Student: The target is the DUF4258 domain-containing protein: MRIQFSRHAEFQMKLRDVSKEIVRTVVRKSEKTTHRDDRTIVAQKKVRWHARDVLCRVIYKKIDKNTIRIITTYITTKIDKYSL

The starting antibody Fv is: VH: EVQLVESGGGLVQPGGSLRLSCAASGFSVELSFMHWVRQAPGKGLEWVAVVFSIADETNYADSVKGRFTISADTSKNTAYLQMNSLRAEDTAVYYCSRIYFDSDTGLDYWGQGTLVTVSS VL: DIQMTQSPSSLSASVGDRVTITCRASQDINNYLAWYQQKPGKAPKLLIYSASTLQSGVPSRFSGSRSGTDFTLTISSLQPEDFATYYCQQDYQSPLIGTFGQGTKVEIK

Predicted starting complex, target first:
């Protein structure tokens, strides 16, 4: 599966110091996914980030059966808010 | 068919407040960068604010920070601009526009604008 | 902060003329530049995005080009309906950040 990054995703990742490797891990090994429509997914996973355990959320779109595009990502400590 | 319809403009005294609405159809506000752009009489376009509500991301022009709040109600497919502490220099036509989240285009659809006049 | 400088601020031309409008970015913005047309009393209309890609429904007499940080909108044969003000806009870093040029008013002689 090919993972593309939108320019907005790259901007937010740089601003938030979130690596492409973290984003790929969240997408490939997500602990929870939520569909916003038939092509838009929010994936999340607890990750190690700056020596902290945090929740990383990734919003992406299915482009075709083999390709997704990352729209944005962010880190939150509000793990209970996004449980289940 | 994509449509954007602004409402809520009017005459208001300095220091007053107004709430503008941008009702959208034909696309998802949740999956869009929703923008407000204003134009003072006889002047150029000035970007005001943006919201990307699926990710709770916002940004504001320095001229409006602390006074204006952009938001969206995804259940009504509508964006809002709450304008507080209005000043004479806020007098403008306010346009709503969007960039769909998966698009590399600029602001491809615009409403017709709503006039805000801040005057004694 | 990326500043966009348009030139000229206004121009007059005859129907059939070739018209060029320039927008200069204060730093590299790759090709993340859009052009808009605004007629009096109307909302802006997207003409060109990604520096040179024509928006659907825009006449082929409009074209865009890039040379480094200099961007040009060209109207190959000016028509009466092209009387308008033209704006460039960059959104290089993100759709959350964009800057308009000051505008260029095109008047038909």
């Amino acid at each position: 599966m090919r993972i593309q990054f939108s320019r907005h995703a790259e901007f937010q990742m740089k601003l938030r110091d979130v690596s492409k490797e973290i984003v790929r891990t969240v997408v490939r090994k997500s602990e929870k996914t939520t569909h916003r429509d038939d092509r838009t997914i929010v994936a999340q996973k607890k990750v190690r980030w700056h020596a902290r355990d945090v929740l990383c959320r990734v919003i992406y779109k299915k482009i075709d059966k083999n390709t997704i595009r990352i729209i944005t990502t962010y880190i939150t400590t509000k793990i209970d808010k996004y449980s289940l | 068919e994509v449509q954007l319809v602004e409402s809520g403009g009017g005459l208001v005294q300095p220091g007053g407040s107004l709430r503008l609405s941008c009702a959208a159809s034909g696309f998802s506000v949740e999956l869009s960068f929703m923008h407000w752009v204003r134009q003072a009489p006889g002047k150029g376009l000035e970007w005001v604010a943006v919201v990307f509500s699926i990710a709770d991301e916002t940004n504001y022009a320095d001229s409006v920070k602390g006074r204006f709040t952009i938001s969206a109600d995804t259940s009504k497919n509508t964006a809002y601009l709450q304008m507080n502490s209005l000043r004479a220099e806020d007098t403008a036509v306010y346009y709503c526009s969007r960039i769909y989240f998966d698009s590399d285009t600029g602001l491809d659809y615009w409403g017709q604008g709503t006039l805000v006049t801040v005057s004694s | 902060d990326i500043q966009m400088t348009q030139s000229p601020s206004s121009l007059s031309a005859s129907v059939g003329d070739r018209v060029t409008i320039t927008c200069r970015a204060s730093q590299d913005i790759n090709n993340y530049l859009a052009w808009y047309q605004q007629k009096p009393g109307k909302a802006p209309k997207l003409l060109i995005y990604s520096a040179s890609t024509l928006q659907s429904g825009v006449p082929s007499r409009f074209s865009g080009s890039r040379s480094g940080t200099d961007f040009t909108l060209t109207i190959s044969s000016l028509q009466p309906e092209d009387f308008a003000t033209y704006y460039c806009q960059q959104d290089y870093q993100s759709p959350l950040i964009g800057t308009f040029g000051q505008g260029t008013k095109v008047e038909i002689k």

Tutor: Every structure and effect here is a prediction, and none rests on a binding measurement.

Student: Numbering sequentially along each chain, what happens with heavy-chain Leu31 to Phe and Phe101 to Glu?

Tutor: Leu31, in CDR-H1, grazes target Asp37 and Thr40, while Phe101, in CDR-H3, packs against target Thr40, Lys61 and Ile71. The variant is far inferior to the start by the score. Phe31 rests on target Arg36, Asp37 and Thr40. Glu101 forms salt bridges with target Arg39 and Lys61 but leaves Ile71, so the new charge pairs may not repay the lost hydrophobic contact.

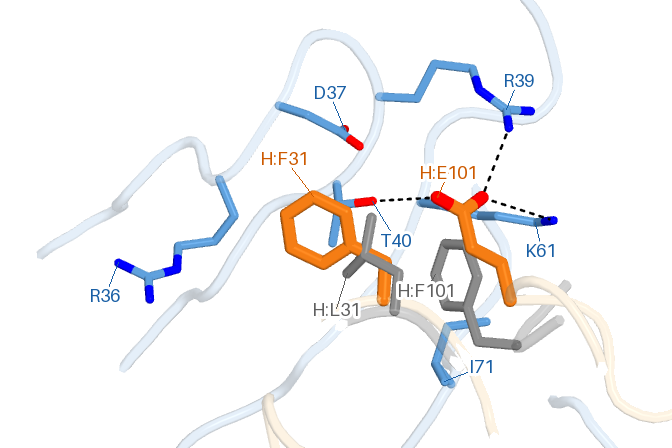
Heavy-chain Leu31 to Phe and Phe101 to Glu near target Arg36, Thr40, Lys61 and Ile71, with old side chains gray, new ones orange and target residues blue. Dashes in these pictures mark polar contacts in a single prediction; the text follows the consensus of the predictions, so the two can differ.

Student: What about heavy-chain Phe52 to Leu with light-chain Tyr32 to Arg?

Tutor: Phe52, in CDR-H2, lies against target Ile71, and Tyr32, in CDR-L1, against target Arg7. This pair is expected to enhance affinity and becomes the working design. Leu52 only brushes target His8 and Thr72, and Arg32 packs against Arg7 despite their like charges. These contacts don't explain the gain.

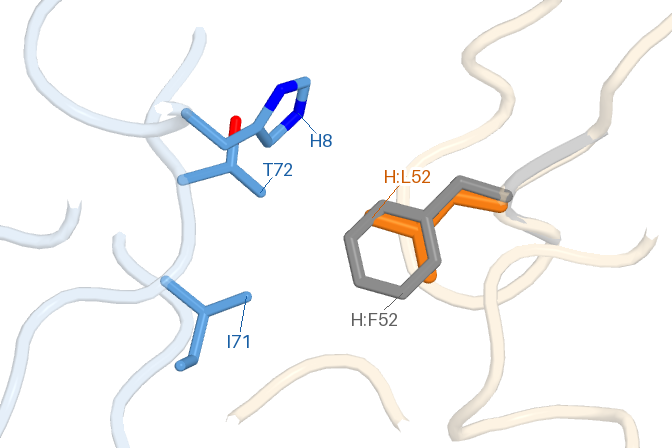
Heavy-chain Phe52 to Leu, with target His8, Ile71 and Thr72.

Student: And heavy-chain Phe101 to Tyr plus Asp102 to Glu?

Tutor: Phe101 covers target Thr40 and Ile71. Its neighbor Asp102 touches Ile71 and forms salt bridges with target Lys61 and Arg69. By the score, this variant is inferior to the working design. Tyr101 shifts onto Lys61, and Glu102 keeps only the Lys61 bridge. Heavy-chain Asp104 also loses its bridge to target Arg7. The larger side chains probably disturb the loop's fit.

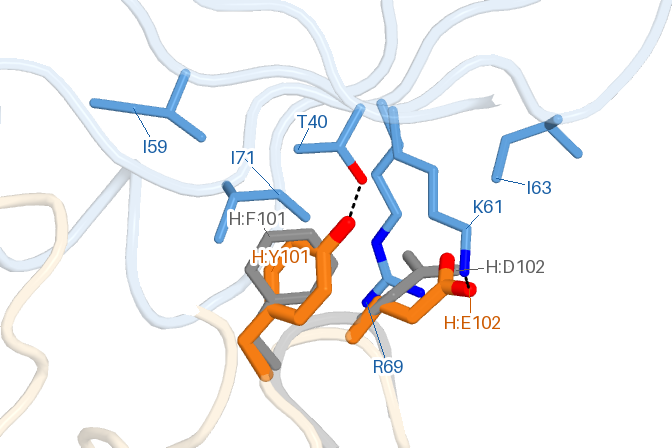
Heavy-chain Phe101 to Tyr and Asp102 to Glu, with target Thr40, Lys61, Arg69 and Ile71.

Student: Suppose we swap light-chain Arg32 to Gln and Asp91 to Glu?

Tutor: Both meet target Arg7: Arg32 by packing, and Asp91, in CDR-L3, through a salt bridge and a backbone hydrogen bond. Affinity is expected to fall. Gln32 still packs there, but Glu91 makes no lasting target contact. Keeping the charge may be insufficient when the side chain grows longer.

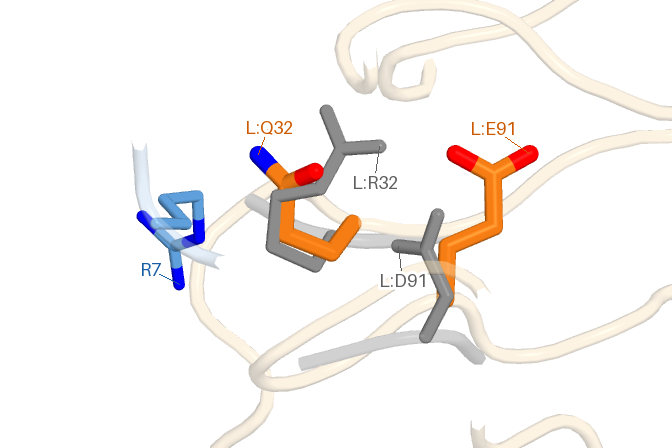
Light-chain Arg32 to Gln and Asp91 to Glu, with target Arg7.

Student: How does heavy-chain Asp102 to Asn fare with light-chain Arg32 to Val?

Tutor: Asp102 bridges target Lys61 and Arg69, and Arg32 sits against target Arg7. A large reduction in affinity is predicted. Val32 keeps the packing, whereas neutral Asn102 scarcely reaches either basic residue. Losing both salt bridges is the likely cost, though Val32 may contribute.

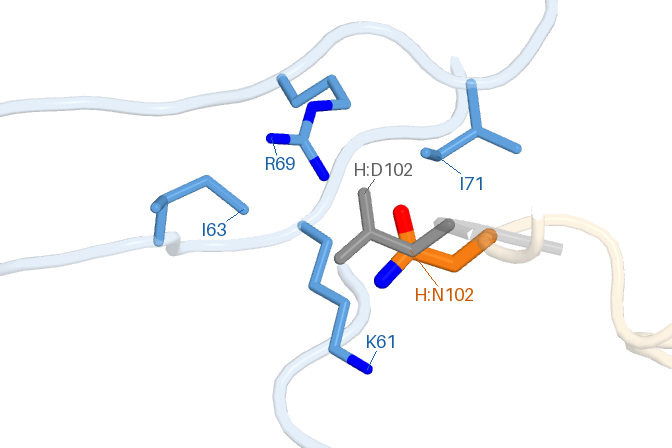
Heavy-chain Asp102 to Asn, with target Lys61 and Arg69.

Student: What about light-chain Arg32 to Lys and Asp91 to Asn?

Tutor: Again, Arg32 packs on target Arg7 while Asp91 pairs with its charge. The result is inferior by the score. Lys32 behaves much like arginine, but Asn91 loses its hold on the target. Together with the glutamate variant, this suggests that position 91 needs both aspartate's charge and its short reach.

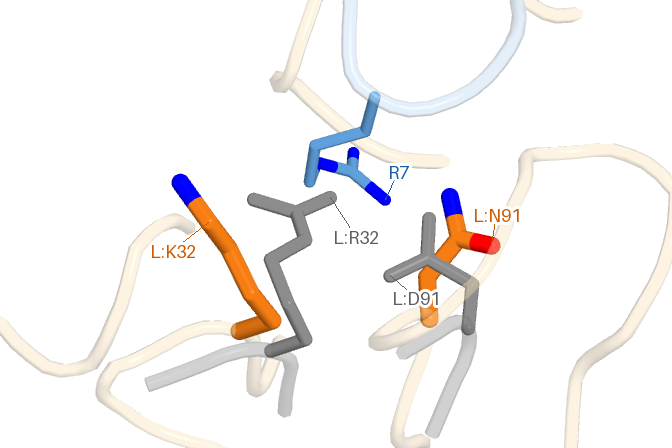
Light-chain Arg32 to Lys and Asp91 to Asn, with target Arg7.

Student: And heavy-chain Asp102 to Glu with light-chain Gln93 to Asp?

Tutor: Asp102 pairs with target Lys61 and Arg69, and Gln93, in CDR-L3, leans on target Phe11. These swaps are expected to reduce affinity sharply. Glu102 bridges Lys61 but has only a backbone hydrogen bond with Arg69, and heavy-chain Asp104 again loses its bridge to target Arg7. Asp93 leaves Phe11, plausibly because a short, charged side chain suits an aromatic surface poorly.

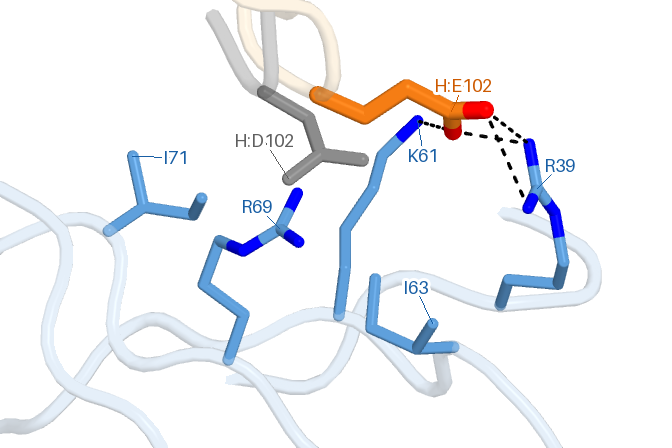
Heavy-chain Asp102 to Glu, with target Lys61, Arg69 and Ile71.

Student: What if heavy-chain Leu52 goes back to Phe, alongside light-chain Ile97 to Ser?

Tutor: Leu52 skims target His8 and Thr72, while Ile97, in CDR-L3, packs against target Phe11. The score puts this variant below the working design. Phe52 gains packing on target Ile71 and Thr72, but Ser97 loses Phe11, and light-chain Ser94 loses its hydrogen bond to His8. Removing hydrophobic bulk may loosen this light-chain loop.

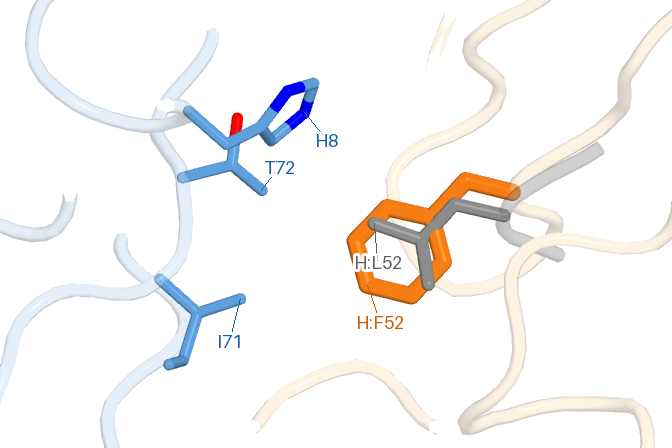
Heavy-chain Leu52 to Phe, with target His8, Ile71 and Thr72.

Student: How about heavy-chain Glu30 to Gln and Asp104 to Trp?

Tutor: Each acid makes a salt bridge, Glu30 in CDR-H1 with target Arg36, and Asp104 in CDR-H3 with target Arg7. The variant is much inferior by the score. Gln30 hardly meets Arg36, and Trp104 merely packs on Arg7. That packing apparently cannot replace the lost charge pairs, although their separate worth is unclear.

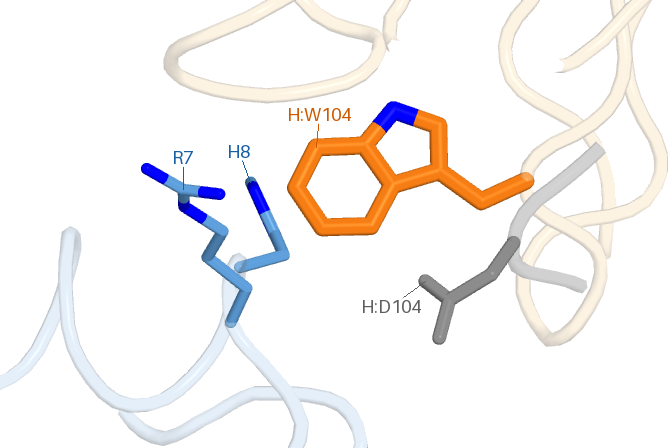
Heavy-chain Asp104 to Trp, with target Arg7 and His8.

Student: What do heavy-chain Glu57 to Leu and Tyr100 to Thr do?

Tutor: Glu57, in CDR-H2, hydrogen bonds to target His8 and Thr72, packs on Gln12 and forms a salt bridge with Arg16. Tyr100, in CDR-H3, lightly touches target Asp37 and Lys61. Expected affinity drops steeply. Leu57 only grazes His8 and Gln12, Thr100 has no steady contact, and light-chain Ser94 and Ile97 lose their target contacts too. Leucine's side chain cannot hydrogen bond, which probably unsettles this polar patch.

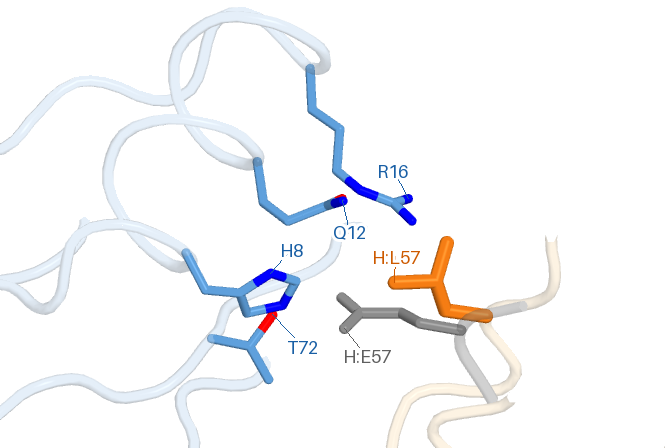
Heavy-chain Glu57 to Leu, with target His8, Gln12, Arg16 and Thr72.

Student: And light-chain Tyr92 to Leu with Ser94 to Gly?

Tutor: In CDR-L3, Tyr92 brushes target Arg7, while Ser94 hydrogen bonds to target His8 and packs on Phe11. This pair is expected to reduce affinity. Leu92 gains a backbone hydrogen bond with Arg7, but Gly94 gives up both serine contacts, and light-chain Ile97 slips off Phe11. The missing hydroxyl and glycine's flexibility are plausible causes.

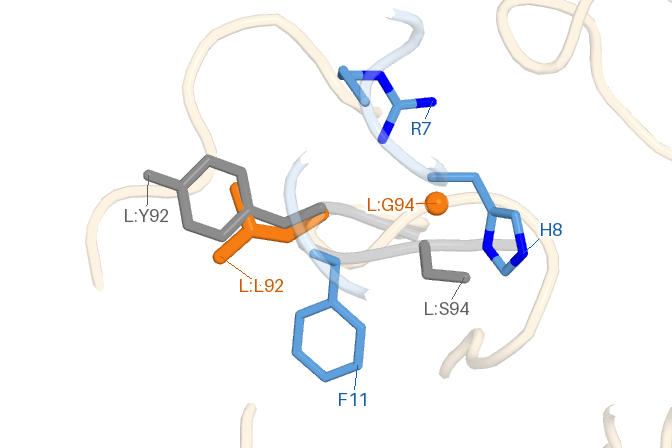
Light-chain Tyr92 to Leu and Ser94 to Gly, with target Arg7, His8 and Phe11.

Student: What happens with heavy-chain Leu31 to Phe and Ser53 to Pro?

Tutor: Leu31 now packs on target Thr40, and Ser53, in CDR-H2, has no stable target contact. Superior by the score, this variant becomes the working design. Phe31 spreads across target Arg36, Asp37 and Thr40, while Pro53 stays off the target. Broader packing and a stiffer loop could both help. Phe31 made the same contacts in the first variant, which suggests that Glu101 was the liability there.

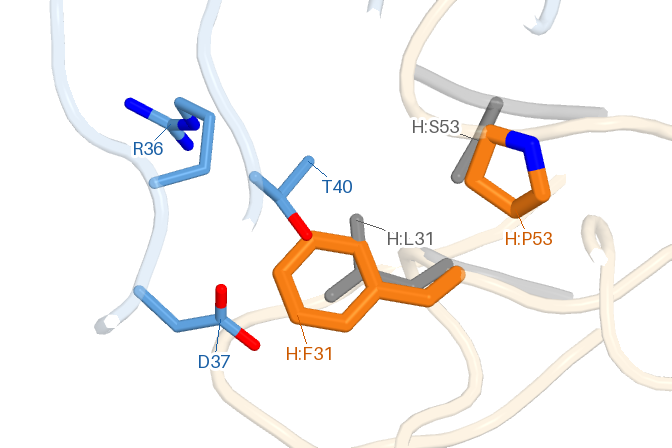
Heavy-chain Leu31 to Phe and Ser53 to Pro, with target Arg36, Asp37 and Thr40.

Student: Then heavy-chain Phe31 to Ile with light-chain Ser94 to Gly?

Tutor: Phe31 covers target Arg36, Asp37 and Thr40, and Ser94 engages target His8 and Phe11. The prediction is reduced affinity. Ile31 keeps the same partners, but Gly94 loses its own, and heavy-chain Phe101 comes away from target Thr40 and Ile71. Both Gly94 variants fare worse, hinting that the serine matters, though neither isolates it.

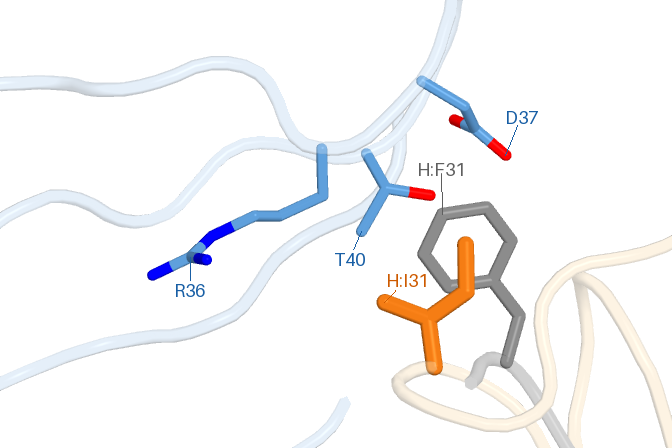
Heavy-chain Phe31 to Ile, with target Arg36, Asp37 and Thr40.

Student: What about heavy-chain Ile54 to Met and light-chain Arg32 to Lys?

Tutor: Ile54, in CDR-H2, packs against target Arg36 and Ile59, and Arg32 against target Arg7. By the score, the variant is far inferior. Met54 keeps only Ile59. Lys32 stays beside Arg7, but heavy-chain Asp104 and light-chain Asp91 both lose their salt bridges to it. Either swap could be responsible, as both sites deteriorate.

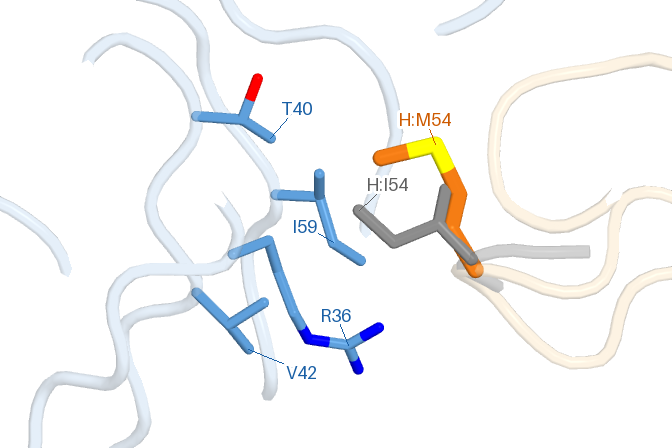
Heavy-chain Ile54 to Met, with target Arg36, Val42 and Ile59.

Student: And heavy-chain Leu52 to Phe with Phe101 to Ile?

Tutor: Leu52 is in faint contact with target His8, Ile71 and Thr72, while Phe101 spans target Thr40 and Ile71. These swaps are expected to lower affinity. Both new residues pack on Ile71, but Ile101 misses Thr40, perhaps lacking the ring's reach. Restoring Phe52 again brings extra packing without a better overall result.

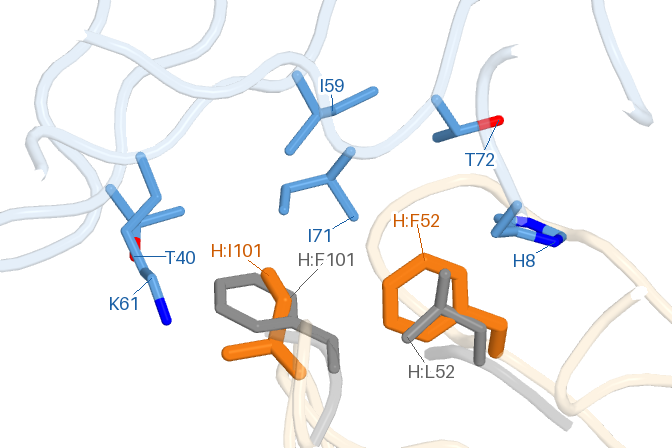
Heavy-chain Leu52 to Phe and Phe101 to Ile, with target Thr40, Ile71 and Thr72.

Student: How do heavy-chain Phe31 to Tyr and Ala55 to Gly fare?

Tutor: Phe31 lies over target Arg36, Asp37 and Thr40. Ala55, in CDR-H2, grazes target Ile59, Thr72 and Tyr74. Affinity is expected to fall substantially. Tyr31 gains hydrogen bonds to Asp37 and the Arg36 backbone but leaves Thr40, and heavy-chain Ile54 loses Arg36. Gly55 keeps alanine's light contacts. The hydroxyl may displace the ring, or glycine may slacken its loop.

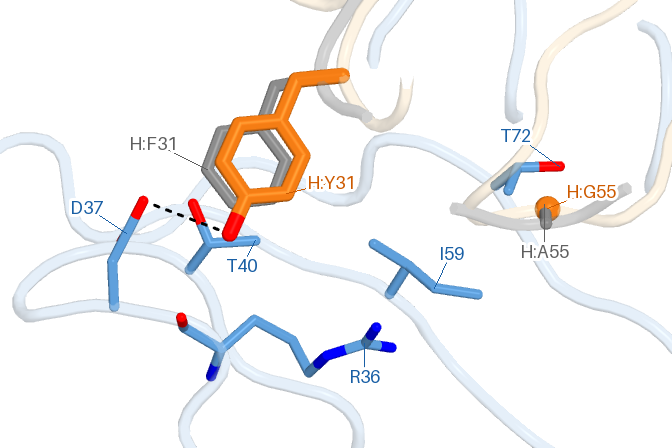
Heavy-chain Phe31 to Tyr and Ala55 to Gly, with target Arg36, Asp37, Thr40 and Ile59.

Student: What about heavy-chain Ser32 to Tyr and Glu57 to Gln?

Tutor: Ser32, in CDR-H1, has no steady target contact. Glu57 hydrogen bonds to target His8, Gln12 and Thr72 and pairs with Arg16. The variant is superior by the score and becomes the working design. Gln57 gives up the salt bridge and the Gln12 hydrogen bond, keeps the bonds to His8 and Thr72, and adds one to the backbone of target Thr73. Given the leucine result, hydrogen bonding seems more important here than charge. Tyr32 stays off the target but could help indirectly.

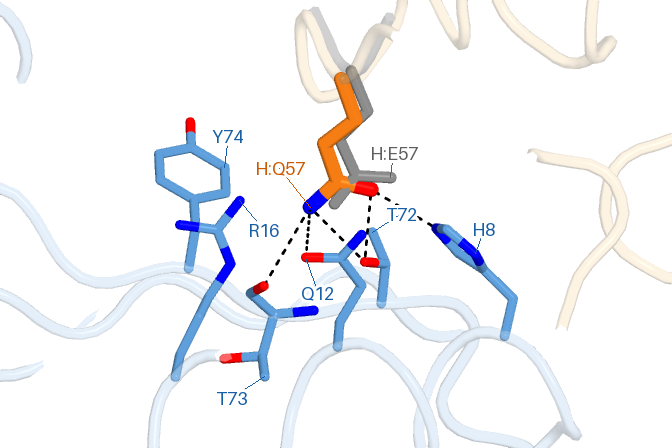
Heavy-chain Glu57 to Gln, with target His8, Gln12, Arg16, Thr72 and Thr73.

Student: Which design is best overall?

Tutor: That last working design, which is far superior to the start by the score and has a confidently predicted interface. It carries heavy-chain Leu31 to Phe, Ser32 to Tyr, Phe52 to Leu, Ser53 to Pro and Glu57 to Gln, plus light-chain Tyr32 to Arg.

Its sequence is: VH: EVQLVESGGGLVQPGGSLRLSCAASGFSVEFYFMHWVRQAPGKGLEWVAVVLPIADQTNYADSVKGRFTISADTSKNTAYLQMNSLRAEDTAVYYCSRIYFDSDTGLDYWGQGTLVTVSS VL: DIQMTQSPSSLSASVGDRVTITCRASQDINNRLAWYQQKPGKAPKLLIYSASTLQSGVPSRFSGSRSGTDFTLTISSLQPEDFATYYCQQDYQSPLIGTFGQGTKVEIK

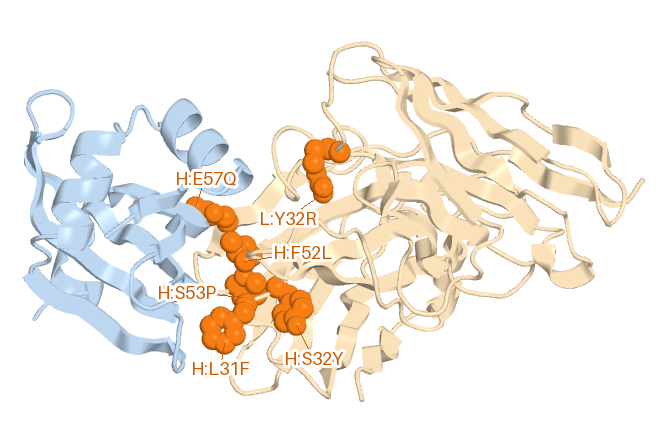
The final complex, with the target pale blue, the binder pale orange and side chains that differ from the start as orange spheres.

Student: So what does this target want from a binder?

Tutor: Since the swaps come in pairs, individual roles are inferred. The predictions favor acids facing the target's basic residues: heavy-chain Asp102 between Lys61 and Arg69, heavy-chain Glu30 at Arg36, and heavy-chain Asp104 with light-chain Asp91 at Arg7.

On the target's strands, they favor hydrophobic heavy-chain residues: Phe31 over Arg36, Asp37 and Thr40, Ile54 against Arg36 and Ile59, and Phe101 across Thr40 and Ile71. Around the target's helical face, heavy-chain Gln57 and light-chain Ser94 supply hydrogen bonds to His8, while light-chain Gln93 and Ile97 pack on Phe11. Heavy-chain Tyr32, Leu52 and Pro53 and light-chain Arg32 accompany gains that their contacts don't explain.

The predictions disfavor neutralizing those four acids, lengthening heavy-chain Asp102 or light-chain Asp91, replacing heavy-chain Phe101, making heavy-chain position 57 nonpolar, and trimming the side chains against target Phe11 or heavy-chain Ala55. New contacts seldom appear to repay the loss of these established ones.